# Nanobody substitutions against a Trinickia glutaredoxin family protein

Target, a glutaredoxin family protein from Trinickia (possibly one domain of it): MDASRAPRLTLYGRAWCHLCDDMRAELEPLLAEFGAQVTLVDVDTDPVLEALYNELVPVLVCEGVELCHYRLDAARVRAALAIRAARI

Starting nanobody binder, numbered sequentially along the chain: QVQLQESGGGSVQAGGSLKLSCAASGRTSSNLEWGWFRQAPGQDREFVATISVGGSTDYADSVKGRFTISRDNAKNTGYLQMNSLKPEDTAVYYCAARFTRYGSSYNGKPYWGQGTQVTVSS

In silico complex, binder last:
């Protein structure tokens, strides 16, 4: 399996964010199940990202498509990861 | 808009004490929740302590019983009393503050200070 084609997610969040910490913790077992990676992005480091996501964080995105925000939607995340894994 | 400035950092030997202060200026109120965080070289920023608007406190396990967070609403200032300091407490300490709204405001944007160095030598 080519590691460069592993499913990749982006989690938009911020420091000192309880909801963000909760989503990260709940996401970890799903990442492990699919061999997937997540990139953590602090929205407060970029005015464009802050304008987009400030009140929505945490926001989990895959290939430009929002999967969920505030709380993890495990079913939607699992479905998205399964689709990407099948394309390998 | 709130600006935060830490003070009280410095060098101390293990077993010593320091008291950090965090002065808030700008648009402030008694509705601030205060937090203290720290970051050692090569590590992620770590939670240390928080005090809610209502006065409830929470601490990281590594500092419980040794550190005390407090605030003075009249001075718009947060404090961190650090006792029984250990070499592993060495870090840059950041204060944070945010306005607390009802309910699920746990994702609100905090204001951060610039950080103050604390060094604990053995």
């Amino acid at each position: 399996m080519d590691a460069s084609r592993a499913p990749r997610l982006t989690l938009y969040g911020r420091a000192w964010c309880h909801l963000c910490d909760d989503m990260r913790a709940e996401l970890e077992p799903l990442l492990a199940e699919f061999g997937a990676q997540v990139t953590l992005v602090d929205v407060d480091t970029d005015p464009v990202l802050e304008a987009l996501y400030n009140e929505l964080v945490p926001v989990l995105v895959c290939e430009g498509v929002e999967l969920c925000h505030y709380r993890l939607d495990a079913a939607r995340v699992r479905a998205a990861l399964a689709i990407r894994a099948a394309r390998i | 808009q709130v600006q935060l400035q830490e003070s009280g950092g410095g060098s101390v030997q293990a077993g010593g004490s320091l008291k950090l202060s965090c002065a808030a200026s700008g648009r402030t109120s008694s509705n601030l929740e205060w937090g203290w965080f720290r970051q050692a070289p090569g590590q992620d920023r770590e939670f240390v302590a928080t005090i809610s608007v209502g006065g409830s406190t929470d601490y990281a396990d590594s500092v419980k019983g040794r550190f005390t967070i407090s605030r003075d609403n009249a001075k718009n200032t947060g404090y961190l009393q650090m006792n029984s300091l250990k070499p592993e407490d060495t870090a840059v300490y950041y204060c944070a503050a945010r306005f607390t709204r009802y309910g699920s405001s746990y994702n609100g944007k905090p204001y951060w200070g610039q950080g103050t160095q604390v060094t604990v030598s053995s």

All structures and effects on binding described here are computed predictions, not measurements.

1. Should R101K+N107S be considered a gain-of-binding variant? Prediction: yes, it gains binding. Both positions lie in the binder's CDR3. R101 has no lasting target contact, whereas K101 forms a salt bridge with target E55, and binder Y106 also comes to rest against E55. The smaller S107 keeps the backbone hydrogen bond to target R14 and settles against C17, giving up the asparagine's contacts with target L19, E55 and V57. The new charge pair is a plausible benefit, though neither substitution is tested alone. This candidate becomes the parent sequence.

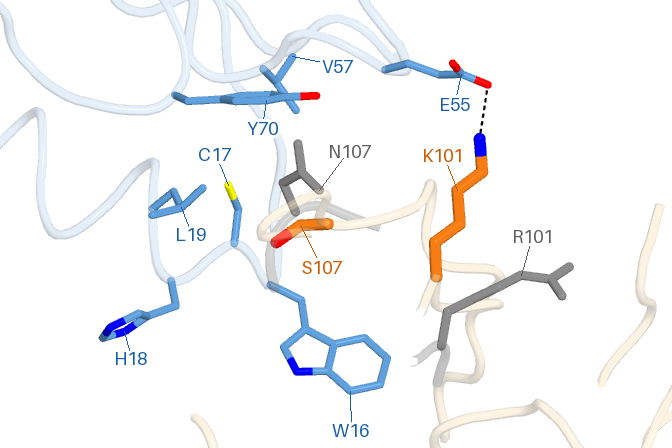
R101K and N107S near target C17, L19, E55 and V57, with old side chains gray, new ones orange and target residues blue. Throughout, dashed lines are the polar contacts of just the one model drawn; the description keeps to bonds found in a majority of the models.

2. How is binding affected by A97N+S105E? Prediction: it isn't, really. In CDR3, position 97 only grazes target W16 as either alanine or asparagine, and E105 lies against target L19 just as serine does. The added charge finds no steady partner, and the parent sequence stays.

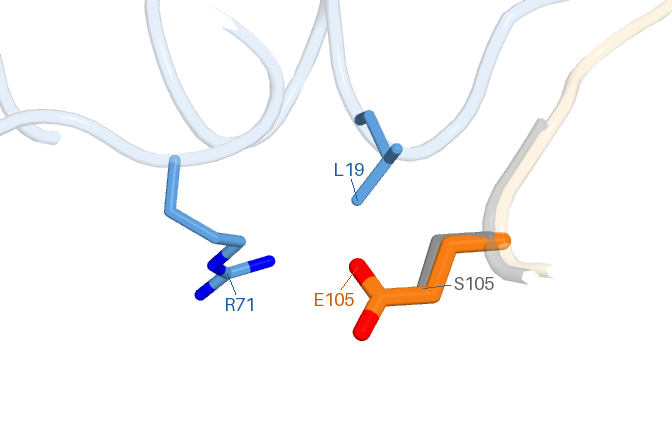
S105E beside target L19 and R71.

3. Briefly: E33V+K109H and binding? Prediction: the pair impairs it severely. In the parent sequence, E33 of CDR1 rests against target W16, while K109 of CDR3 lies along target D44 and E50, forming a salt bridge with E50. The candidate cannot be placed reliably on the target. Histidine is shorter than lysine and mostly uncharged, so it probably suits this acidic patch poorly, but the branched valine may also contribute. Neither is kept.

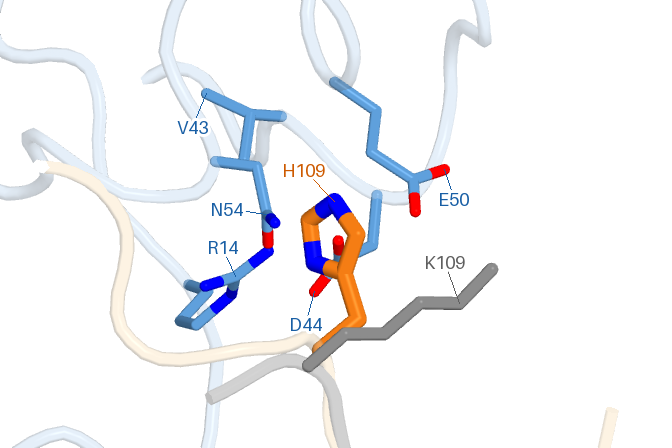
K109H overlaid on the parent sequence's pose, near target D44 and E50.

4. True or false: with A96F+R98L, the binder no longer binds as well as the parent sequence. Prediction: true, it binds far less well. Both original CDR3 residues touch target W16, and R98 also hydrogen-bonds to its backbone. No dependable binding geometry emerges for the candidate, which is dropped. Leucine's side chain cannot make that hydrogen bond, and phenylalanine may crowd the tryptophan; either could account for the loss.

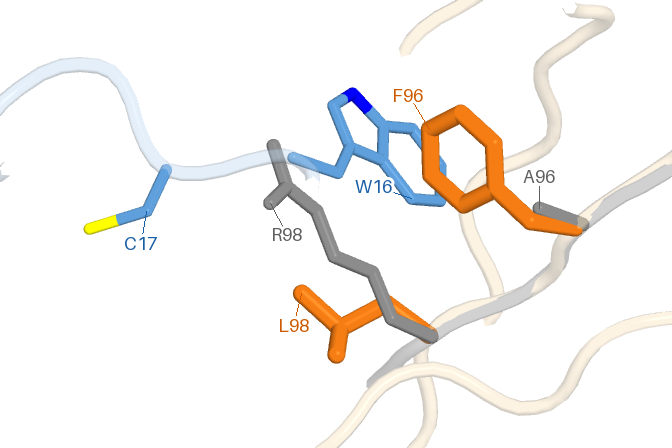
A96F and R98L overlaid on the parent sequence's pose, near target W16 and C17.

5. Does T100V+S105P count as a gain-of-binding variant? Prediction: yes, it gains a great deal. In CDR3, position 105 trades serine's contact with target L19 for proline's with target Y70. Proline often sits well against aromatic rings and may also stiffen the binder's loop. Position 100 makes no consistent target contact before or after, although valine could help by shaping the loop. Both substitutions pass into the new parent sequence.

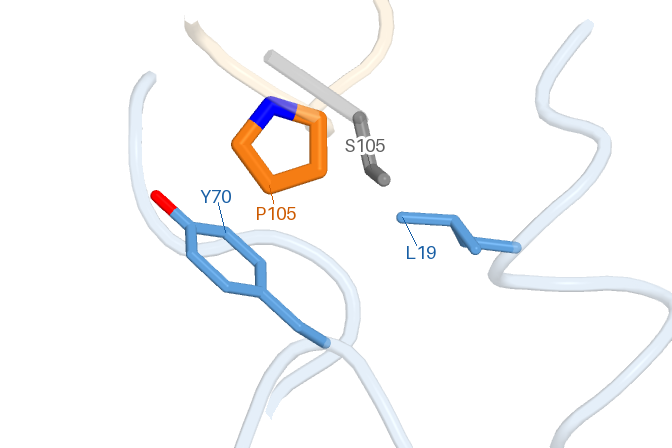
S105P with target L19 and Y70.

6. What does A96S+G108H do to binding? Prediction: it weakens it. S96 still touches target W16, and H108, like the glycine it replaces, only brushes target R14. Elsewhere in CDR3, however, K101 loses its salt bridge to target E55. Replacing a flexible glycine may shift the loop, or a polar serine may suit the tryptophan less well than alanine. The parent sequence is retained.

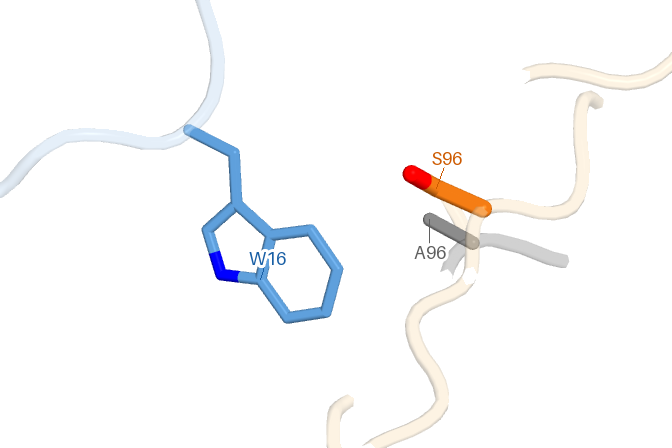
A96S next to target W16.

7. In short: E33M+A96F and binding? Prediction: the pair greatly impairs it. Both positions border target W16 in the parent sequence, and the candidate has no trustworthy placement. A96F also features in the large loss of candidate 4, suggesting too little room for another ring beside the tryptophan. Yet E33M removes an acid, as candidate 3 does, so the cause remains uncertain. Both are discarded.

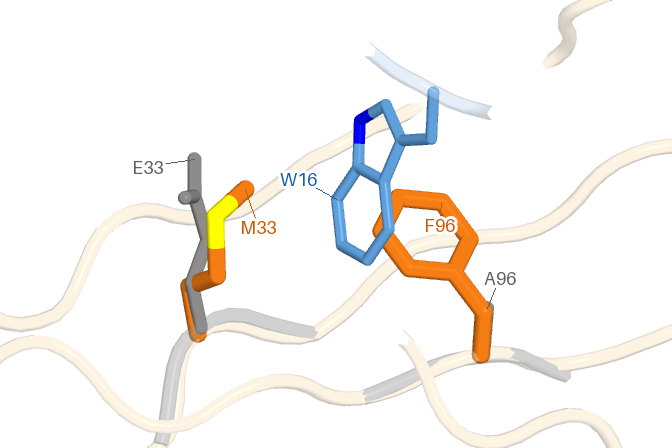
E33M and A96F overlaid on the parent sequence's pose, around target W16.

8. True or false: with E33D+K101Y, the binder falls short of the parent sequence. Prediction: true, it binds less well. The shorter D33 keeps both the negative charge and the contact with target W16. The uncharged Y101 loses lysine's salt bridge to target E55 and gains nothing steady in return, making it the likelier cause. The candidate is set aside.

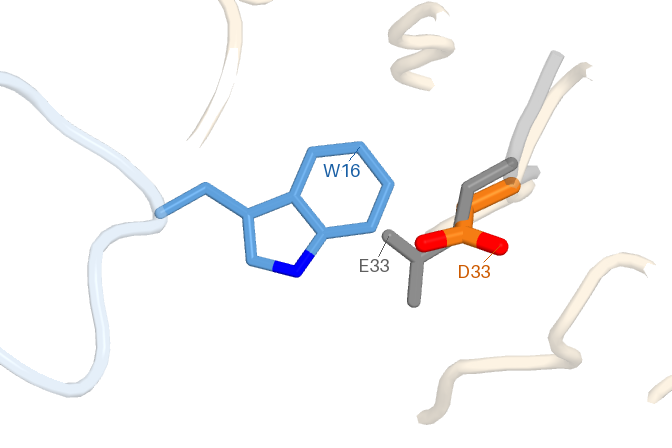
E33D beside target W16.

9. Should E33D+Y102R be considered a gain-of-binding variant? Prediction: yes, it gains binding. D33 again touches target W16 as glutamate does, and CDR3 position 102 has no persistent target contact as tyrosine or arginine. The contacts therefore do not explain the gain. Sharing E33D with candidate 8, this result does strengthen the suspicion that K101Y causes the loss there. E33D and Y102R both enter the parent sequence.

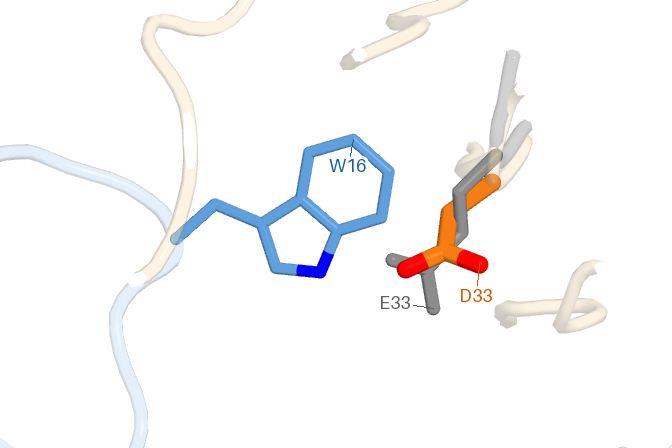
E33D and the neighboring target residue W16.

10. How is binding affected by W34M+S52T? Prediction: negatively. Position 34 in CDR1 is only marginally in touch with target W16 before and after, and position 52 in CDR2 has no regular target contact either way. The contacts offer no explanation, so an effect on the binder's own shape is possible. The parent sequence stands.

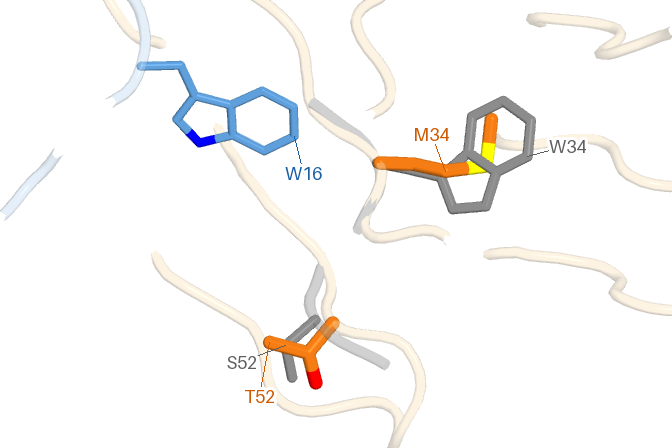
W34M and S52T, shown with target W16.

11. Briefly: S107A+G108E and binding? Prediction: the pair impairs it. A107 preserves serine's contact with target C17 and its hydrogen bond to target R14, which uses the binder's backbone. E108 only skims R14, forming no salt bridge. Nearby, binder P110 moves from target A15 to W16, and framework W112 meets A15. Together with candidate 6, this suggests that the loop prefers glycine at 108, though the missing serine hydroxyl may matter too. Neither substitution carries forward.

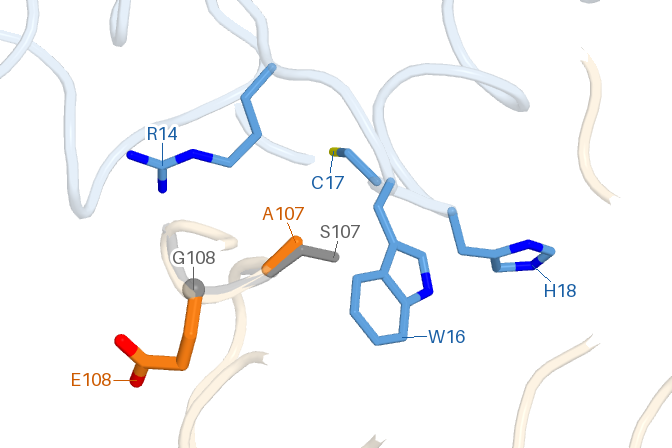
S107A and G108E near target R14, W16, C17 and H18.

12. True or false: with S107N+P110R, the binder no longer matches the parent sequence in binding. Prediction: true, it binds much less well. N107 keeps the backbone hydrogen bond to target R14 but leaves C17 to touch target E55 and hydrogen-bond to its backbone. Where P110 rests on target A15, R110 lies against R14 and W16, hydrogen-bonding to the W16 backbone but bringing its positive charge close to that of R14. Binder W112 gains target A15, while binder P105 loses target Y70 and binder Y106 loses target N54 and E55. Repulsion and a displaced CDR3 probably outweigh the new contacts, and the candidate is dropped.

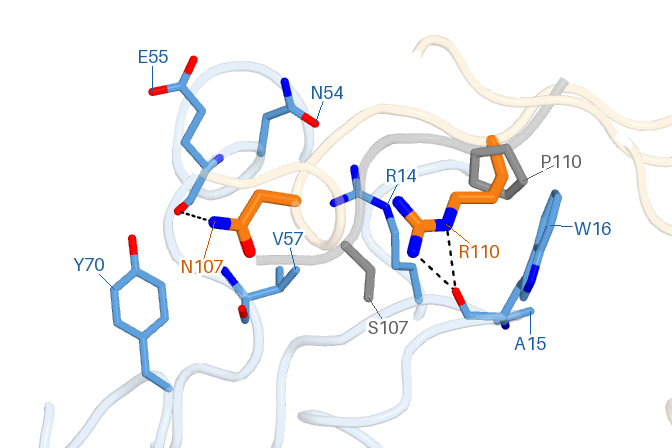
S107N and P110R near target R14, A15, W16 and E55.

13. Is S52T+P105F a gain-of-binding variant? Prediction: no, it loses binding by a wide margin. S52 has no stable target contact to lose, but P105 sits against target Y70, and the candidate finds no convincing position on the target. Phenylalanine adds bulk and removes proline's backbone constraint. The milder loss in candidate 10, which shares S52T, points toward P105F without isolating it. The parent sequence is unchanged.

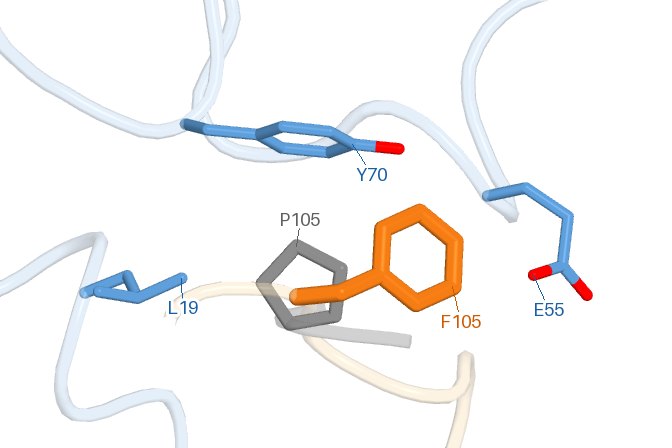
P105F near target L19, E55 and Y70.

14. How does binding respond to W34M+F99I? Prediction: it hardly changes. M34 grazes target W16 as the original tryptophan does, and CDR3 position 99 holds no steady target contact with either side chain. Binder T50 newly touches target W16, to no evident benefit. W34M thus looks tolerable, which makes S52T the likelier burden in candidate 10, unless F99I compensates here. The parent sequence stays.

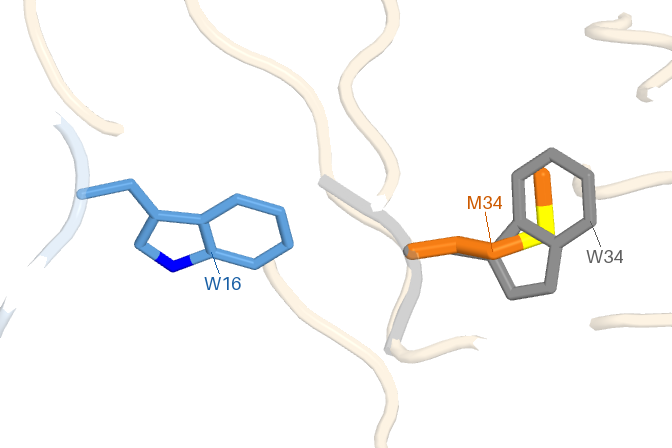
W34M near target W16.

15. K101R+K109Y and binding? Prediction: the pair sharply impairs it. The two CDR3 lysines form salt bridges with target E55 and E50, respectively, and without them the candidate cannot be positioned with confidence. Arginine keeps the charge at 101, although it makes no such bridge in the starting binder. Tyrosine removes the charge facing target D44 and E50, echoing candidate 3. Both may contribute, and neither is kept.

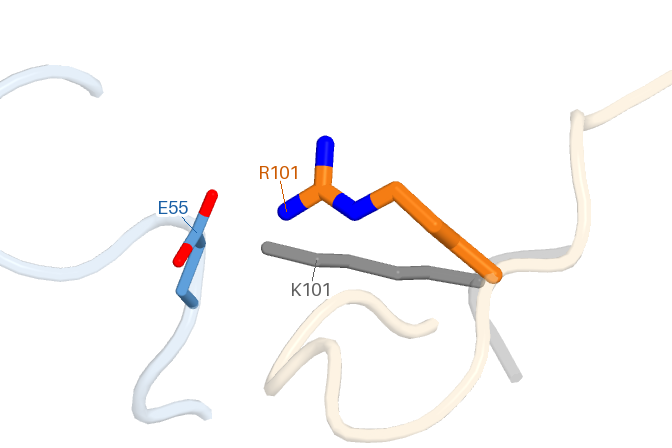
K101R overlaid on the parent sequence's pose, beside target E55.

16. True or false: with K101S+Y106I, the binder no longer binds as well as the parent sequence. Prediction: true, it binds less well. The short, neutral S101 loses the salt bridge to target E55. At CDR3 position 106, isoleucine keeps tyrosine's contact with target E55 but trades N54 for Y70, while binder P110 gains target W16. As in candidate 8, the missing bridge is a likely cause, though the lost aromatic ring may add to it. The parent sequence remains.

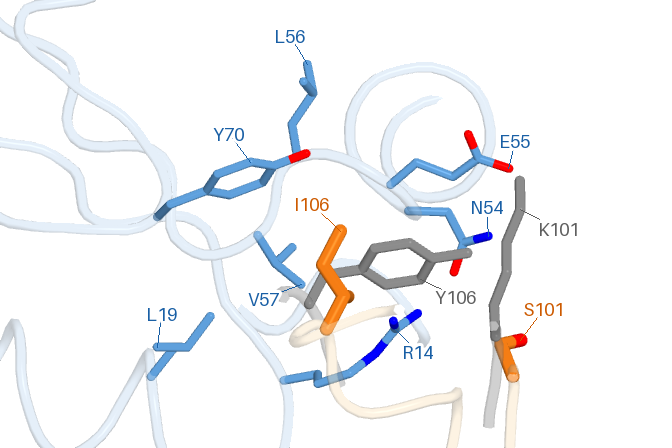
K101S and Y106I near target N54, E55 and Y70.

The best design overall is candidate 9, which carries E33D+T100V+R101K+Y102R+S105P+N107S. It is predicted to bind far better than the starting nanobody, with moderate confidence in the modelled interface.

Final sequence: QVQLQESGGGSVQAGGSLKLSCAASGRTSSNLDWGWFRQAPGQDREFVATISVGGSTDYADSVKGRFTISRDNAKNTGYLQMNSLKPEDTAVYYCAARFVKRGSPYSGKPYWGQGTQVTVSS

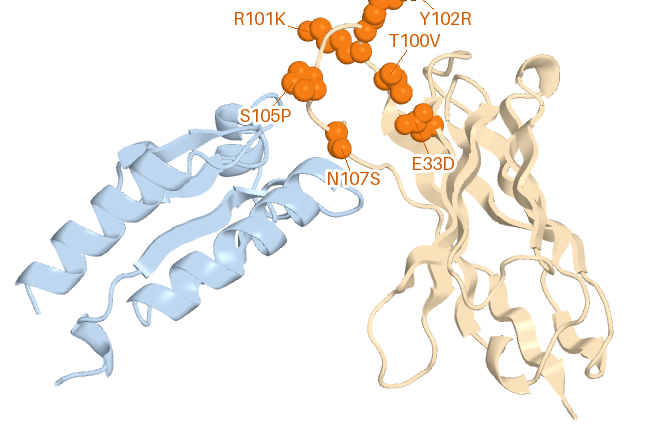
The final complex, with the target pale blue, the binder pale orange and side chains that differ from the start as orange spheres.

The predictions favor a binder that surrounds the target's loop residue W16 with an acid at 33, framework F37, a small alanine at 96, and R98 hydrogen-bonding to the tryptophan's backbone. They favor lysines at 101 and 109, paired with the target's loop residue E55 and helical E50. Between and beside these lysines, the preferred CDR3 sets P105 against target Y70, aromatic Y106 against target N54 and E55, small S107 at target R14 and C17, and P110 against target A15, with glycine at 108. Binder V100 and R102 arrive in improved candidates but have no clear interface role.

Because every substitution is tested in a pair, the cautions are inferences. The predictions argue against bulk at binder positions 96 and 105, hydrophobic replacements at 33 and 98, threonine at 52, and replacing G108 or either bridging lysine. They also disfavor a positive charge at binder position 110, next to the target's R14.